# Designing a minibinder against RidA

The starting design is a 71-residue minibinder that rests its strands and loops on a mostly helical face of its target, the enamine deaminase RidA from Alphaproteobacteria.

Target sequence: MPLSRGVAAGGFIFVSGQLGFGPDGELVEGGVSVQTQKTLLNIEAILQQAGATLDDVVKVTGWLASETDFPLFNEVYGAFFKFSPPARSMVVSKLLIPGALVELEAVAVCKT

Starting design: DDDVFEPDVKYQSKSGKILRFRKKDSPLAALVMKRDGKYTLLLSDDDVELSDEEIDDLYDLFEKEYDKLNQ

Here is the predicted structure of the unmutated complex.
Amino acid sequence: MPLSRGVAAGGFIFVSGQLGFGPDGELVEGGVSVQTQKTLLNIEAILQQAGATLDDVVKVTGWLASETDFPLFNEVYGAFFKFSPPARSMVVSKLLIPGALVELEAVAVCKT
Amino acid sequence: DDDVFEPDVKYQSKSGKILRFRKKDSPLAALVMKRDGKYTLLLSDDDVELSDEEIDDLYDLFEKEYDKLNQ
Repeated sequence: MPLSRGVAAGGFIFVSGQLGFGPDGELVEGGVSVQTQKTLLNIEAILQQAGATLDDVVKVTGWLASETDFPLFNEVYGAFFKFSPPARSMVVSKLLIPGALVELEAVAVCKT
Repeated sequence: DDDVFEPDVKYQSKSGKILRFRKKDSPLAALVMKRDGKYTLLLSDDDVELSDEEIDDLYDLFEKEYDKLNQ
């Protein structure tokens, strides 16, 4: 794919838009709740490879396929960012992967 | 040695219906969600598979932590 999963530059880590892909390369079942959980786990895995954690995230940008999913998305999202949530932008948009309900990208501060 | 997993209270929903657990001495995390009487389990490592006993223990831990948060 013509992209990096994460890029470190200028003291930040830029994480490419992630979807709720599971181990079989398919979107996880369970609707926006499970897709959001998996998306955030995928972001966390990328950050961990760079020595960072979700606590280092300062900005999240997200796309939802449907506005009616926002309350359920937001409950899951809040579980991952309980204490010091990053700045956030969310919009409704058609997503490029069929069946995708949520896509998130993140910016984190480099620890070293 | 009693519990293999412990709550990771940094990551939980306000309702207590979405909880995170970490495996002791391991980077492995387990996310447990209960919705409409059903559990969903996701692991931070896609290559790991839990035994039925480990899964049952996680759901028991979920119920204990849920009761603690909602009392």

The binder's Ile18, Leu31, Met33, Thr40 and Leu42 lie against the target's helices, while its Lys10, Arg20 and Asp46 form salt bridges. All structures and binding outcomes here are computed, and none has been tested by experiment. Each new design is made from, and compared with, the best so far, called the working design.

## The Asp55 edge and the central strands

Q: What happens to binding in the K10Y design?

A: Predicted binding drops sharply. The binder's Lys10, in a loop, lies against the target's Asp55 and Phe83 and forms a salt bridge with Asp55. Tyrosine lacks the positive charge, which may explain why no reliable pose emerges.

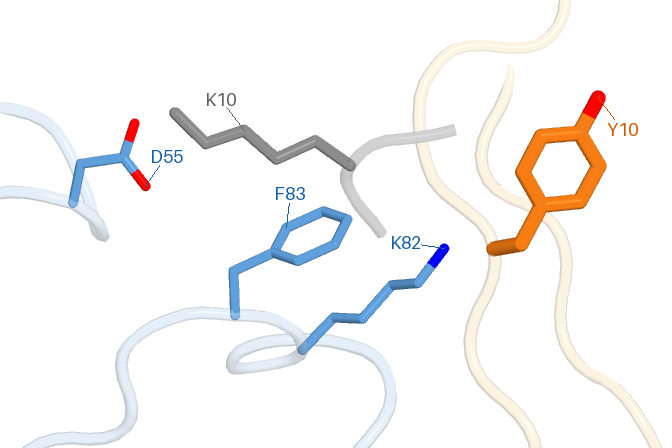
K10Y overlaid on the starting pose near Asp55 and Phe83, with the old side chain gray, the new one orange and target residues blue. The close-ups each come from a single predicted structure, whose polar contacts are dashed; the discussion ignores those that don't recur across predictions.

Q: Would L42F help or hurt the interaction?

A: It is predicted to hurt badly. The binder's Leu42, on strand 4, nestles among the target's Val34, Gln37, Lys38 and Leu41. The mutant finds no clear placement, perhaps because a rigid ring is too bulky here.

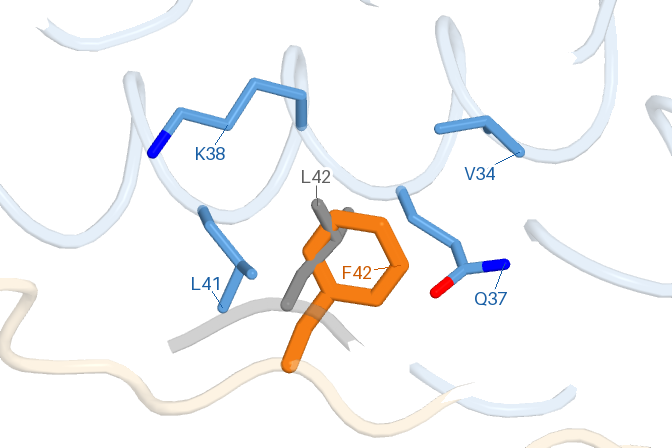
L42F with the target's Val34, Gln37, Lys38 and Leu41.

Q: Do L31I and L42E together improve complementarity?

A: No, modelled binding is far worse. The binder's Leu31, on strand 3, contacts the target's Leu41 and Phe80. Isoleucine shifts its branch point, while glutamate puts charge into Leu42's partly hydrophobic pocket. Either could account for the uncertain pose.

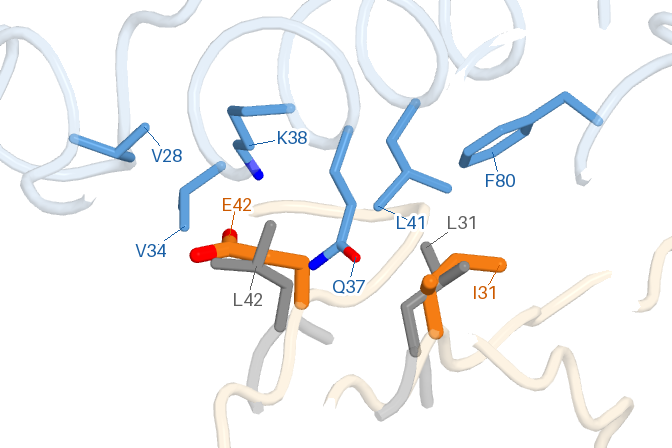
L31I and L42E near the target's Val34, Leu41 and Phe80.

Q: What happens to binding with K10E and M33L?

A: It likely falls steeply. Glutamate should repel the target's Asp55, and leucine reshapes the strand 3 residue that touches the target's Ser33. No dependable pose results, and the two effects cannot be separated.

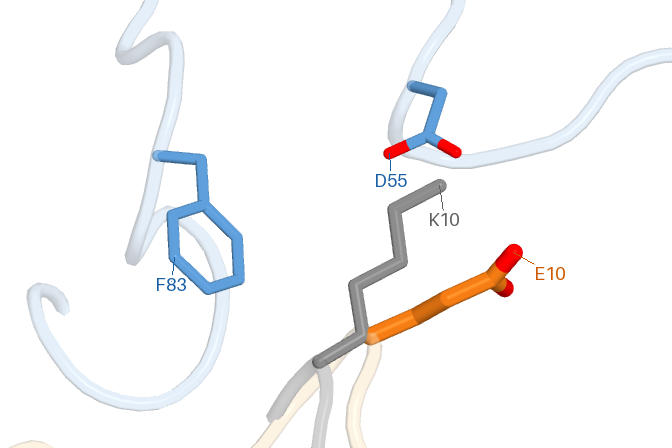
K10E overlaid on the starting pose beside the target's Asp55 and Phe83.

Q: Would K10I help or hurt?

A: It is expected to hurt greatly, leaving the binder's position unresolved. Isoleucine offers a hydrophobic surface but cannot pair with the target's Asp55, again suggesting that lysine's charge matters.

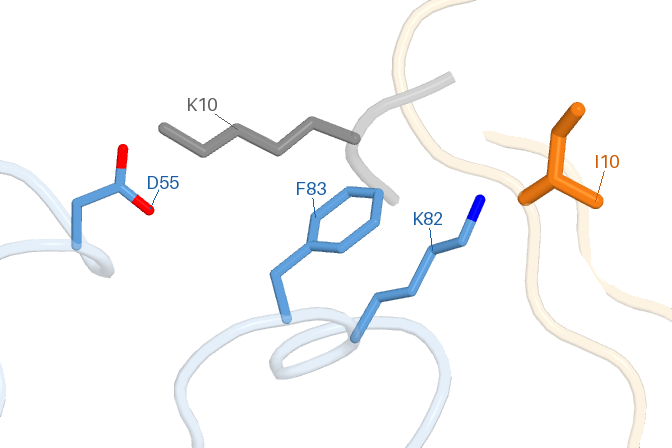
K10I overlaid on the starting pose near the target's Asp55 and Phe83.

Q: Does R20M improve the fit?

A: No, predicted binding is much poorer. The binder's Arg20, on strand 2, forms a salt bridge with the target's Glu44. Methionine is long but neutral, and losing that pairing plausibly leaves the pose unsettled.

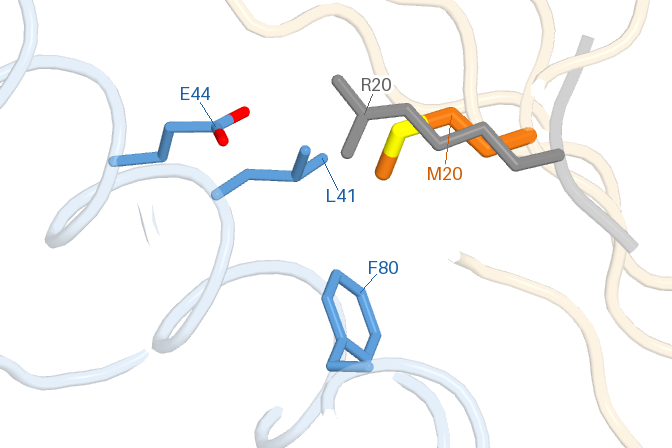
R20M with the target's Leu41, Glu44 and Phe80.

## Strand 4 and the loops

Q: What happens to binding in the D46S design?

A: It likely goes far down. The binder's loop residue Asp46 rests on the target's Pro23 and pairs with its Lys38. Serine may be too short to reach the lysine, and no convincing pose is found.

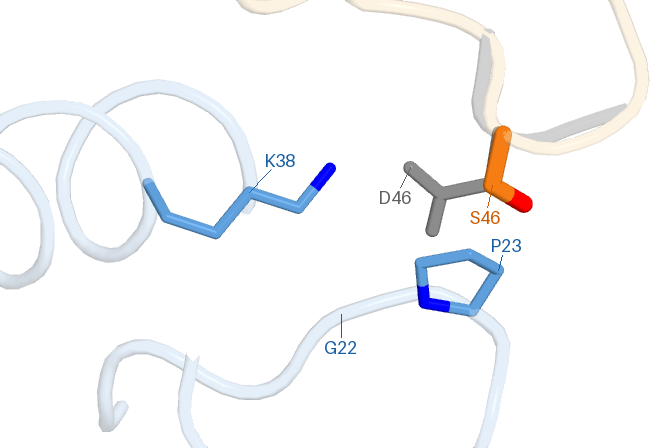
D46S with the target's Gly22, Pro23 and Lys38.

Q: Would L43T and S44N together help or hurt?

A: They are predicted to help greatly, and this becomes the working design. At the end of strand 4, Thr43 only grazes the target's Lys38 and Leu41, as leucine did. In the following loop, Ser44 brushed the target's Leu41, while the longer Asn44 also skims its Glu44, Ala45 and Gln48.

Elsewhere, the binder's Leu31 and Met33 gain contact with the target's Gln37, while Leu31 leaves Leu41 and Lys10 leaves Phe83. These modest shifts do not clearly explain the gain, and neither mutation can be credited alone.

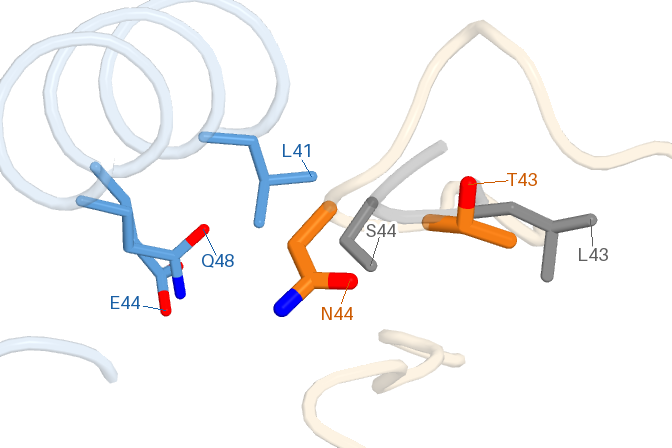
L43T and S44N with the target's Leu41, Glu44 and Gln48.

Q: Do Y11F and D46W improve complementarity?

A: No, computed binding is far weaker, with no trustworthy pose. The binder's Tyr11, in a loop against the target's Phe80, loses its hydroxyl, and a large ring replaces the acid that paired with the target's Lys38. Either may be responsible.

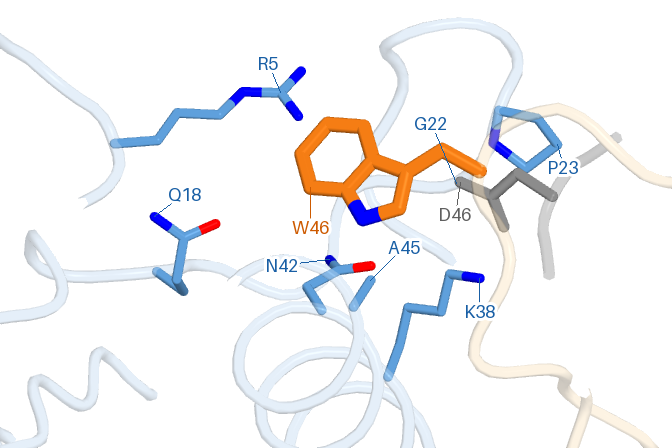
D46W near the target's Pro23, Lys38 and Asn42.

## The Asp55 edge and strands 2 and 3

Q: What happens to binding when K10I is made in this working design?

A: Predicted binding again falls steeply, and the pose is uncertain. Here Lys10 contacts only the target's Asp55, which strengthens the inference that the salt bridge is its main contribution.

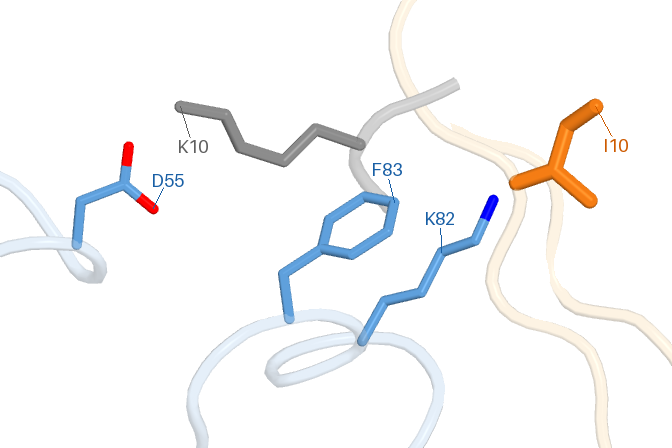
K10I overlaid on the working design's pose near the target's Asp55 and Phe83.

Q: Would L31S help or hurt?

A: It is predicted to help a great deal, and it joins L43T and S44N in the working design. Leu31 lay against the target's Gln37 and Phe80. Ser31 gives up Phe80, sits against Gln37 and Leu41, and hydrogen-bonds to Gln37 through both backbone and side chain. A small polar residue seems to let the strand engage the glutamine more closely.

The binder's Tyr11 also gains contact with the target's Leu54 and a hydrogen bond to Asp55. Its Met33 reaches the target's Val34, while its Leu42 loses touch with Leu41.

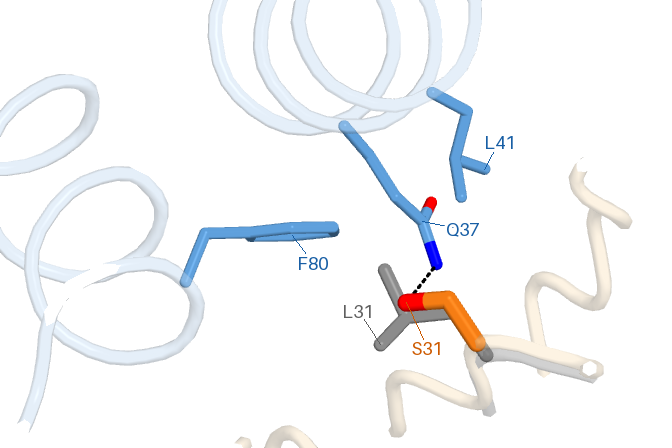
L31S with the target's Gln37, Leu41 and Phe80.

Q: Do R20K and R35K improve the fit?

A: No, modelled binding is far worse. Lys20 keeps the salt bridge to the target's Glu44 and adds contact with Phe80. On strand 3, Lys35 just brushes the target's Ser33 and Leu72, as arginine did. The binder's Asn44 even gains contact with the target's Leu41 and a hydrogen bond to Gln48, so the contacts do not explain the loss.

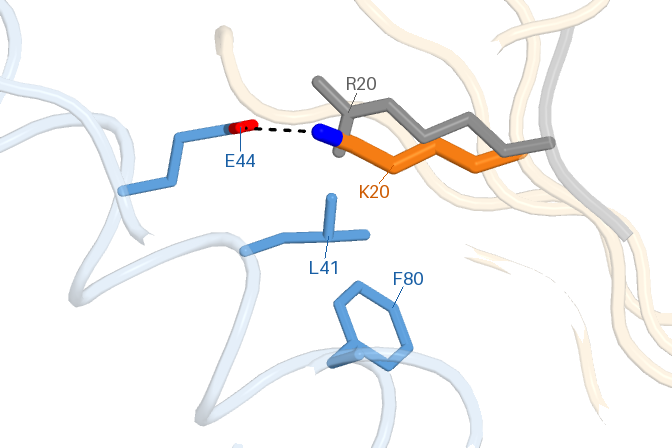
R20K with the target's Leu41, Glu44 and Phe80.

Q: What happens to binding in the R35E design?

A: It likely goes down. Arg35 only skims the target's Ser33 and Leu72, and Glu35 makes no lasting contact. Repulsion from the target's nearby Glu75 may contribute.

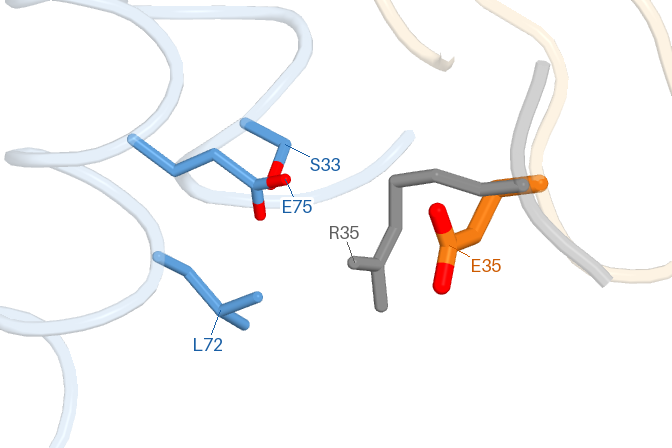
R35E with the target's Ser33, Leu72 and Glu75.

## Around Pro23 and Lys38

Q: Would R20K with D46W help or hurt?

A: The pair is expected to hurt severely. Lysine keeps a positive charge for the target's Glu44, but tryptophan offers no acid for its Lys38. No firm pose emerges, and both mutations remain suspects.

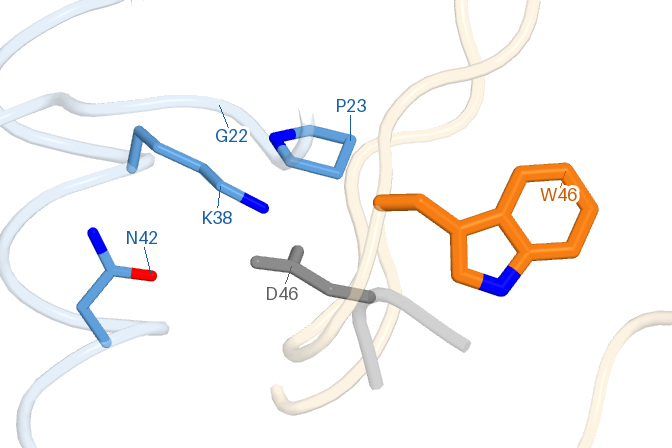
D46W near the target's Gly22, Pro23 and Lys38.

Q: Does D46M improve complementarity?

A: No, predicted binding is much worse. Met46 lies against the target's Gly22 and Pro23 but loses aspartate's salt bridge to Lys38. Extra packing apparently cannot replace that polar link.

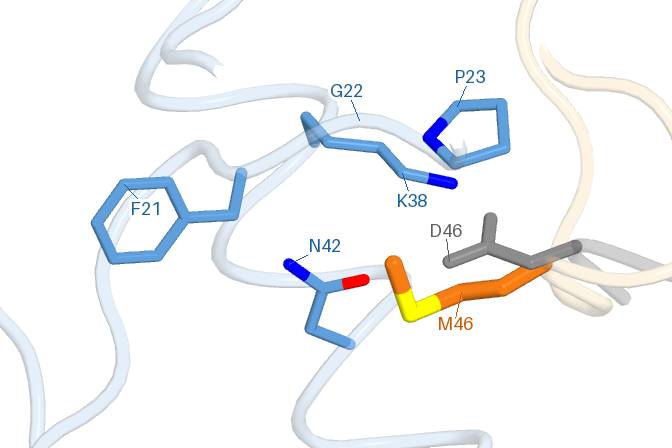
D46M with the target's Gly22, Pro23 and Lys38.

Q: What happens to binding with Y11I and D46L?

A: It likely plunges, and the binder has no settled position. Isoleucine removes the ring that meets the target's Leu54 and Phe80, along with the hydrogen bond to Asp55. Leucine is near aspartate in shape but cannot bond to the target's Lys38. Both changes could contribute.

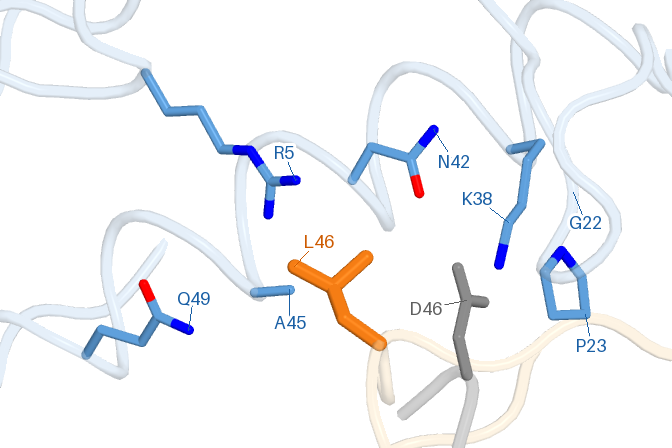
D46L near the target's Pro23, Lys38 and Asn42.

Q: Would R35L with D46M help or hurt?

A: They are predicted to hurt badly. Leu35 keeps arginine's faint contact with the target's Ser33 and Leu72. Met46 loses the salt bridge and merely grazes the target's Phe21, Gly22, Pro23, Lys38 and Asn42. D46M alone is already damaging, so the effect of R35L is unclear.

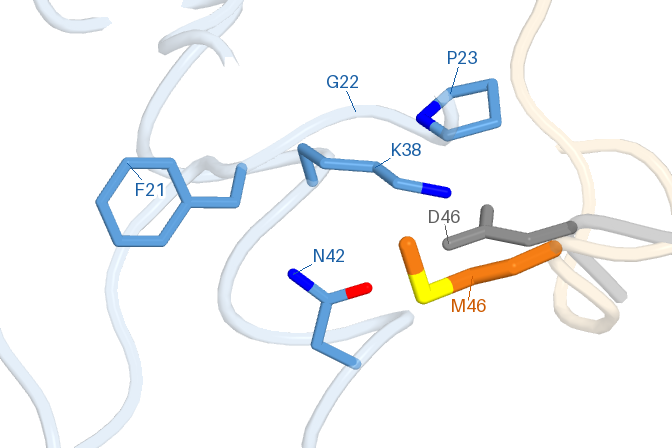
D46M with the target's Phe21, Pro23 and Lys38.

Q: Does D46N improve the fit?

A: No, predicted binding is about the same, and the working design keeps Asp46. Asn46 stays on the target's Pro23 and replaces the Lys38 salt bridge with a hydrogen bond, while the binder's Arg35 gains a salt bridge to the target's Glu75. A polar group of the right reach may matter more here than a full charge.

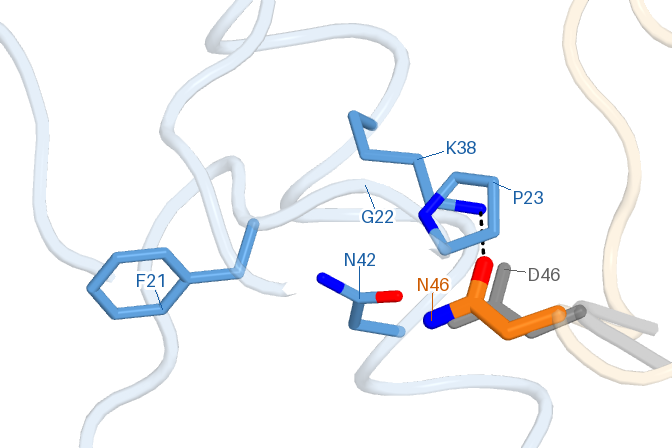
D46N with the target's Pro23, Lys38 and Asn42.

## What this target wants

The best design carries L31S, L43T and S44N. Its predicted binding is far better than the starting design's, and its interface is modelled with confidence.

Final design: DDDVFEPDVKYQSKSGKILRFRKKDSPLAASVMKRDGKYTLLTNDDDVELSDEEIDDLYDLFEKEYDKLNQ

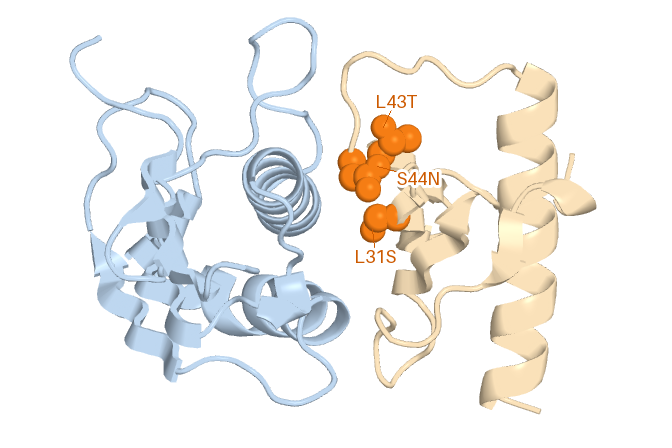
The final complex, with the target pale blue, the binder pale orange and the mutated side chains as orange spheres.

The predictions favor specific polar pairings: the binder's Lys10 with the target's Asp55, its Arg20 with Glu44, and aspartate or asparagine at 46 with Lys38. They favor a small hydrogen-bonding serine at 31 facing the target's Gln37, and leucine at 42 against Gln37 and Lys38. Thr43 and Asn44 are favored as a pair, with Asn44 hydrogen-bonding to the target's Glu44 in the final model.

The binder's Tyr11 and Met33 add packing but are never mutated alone. Its Gln12, Ser15, Ile18 and Thr40 also support the interface and remain untested.

The predictions argue against removing the positive charge at binder positions 10 or 20, placing a ring at 42 or an acid at 35, and using serine or a hydrophobic side chain at 46.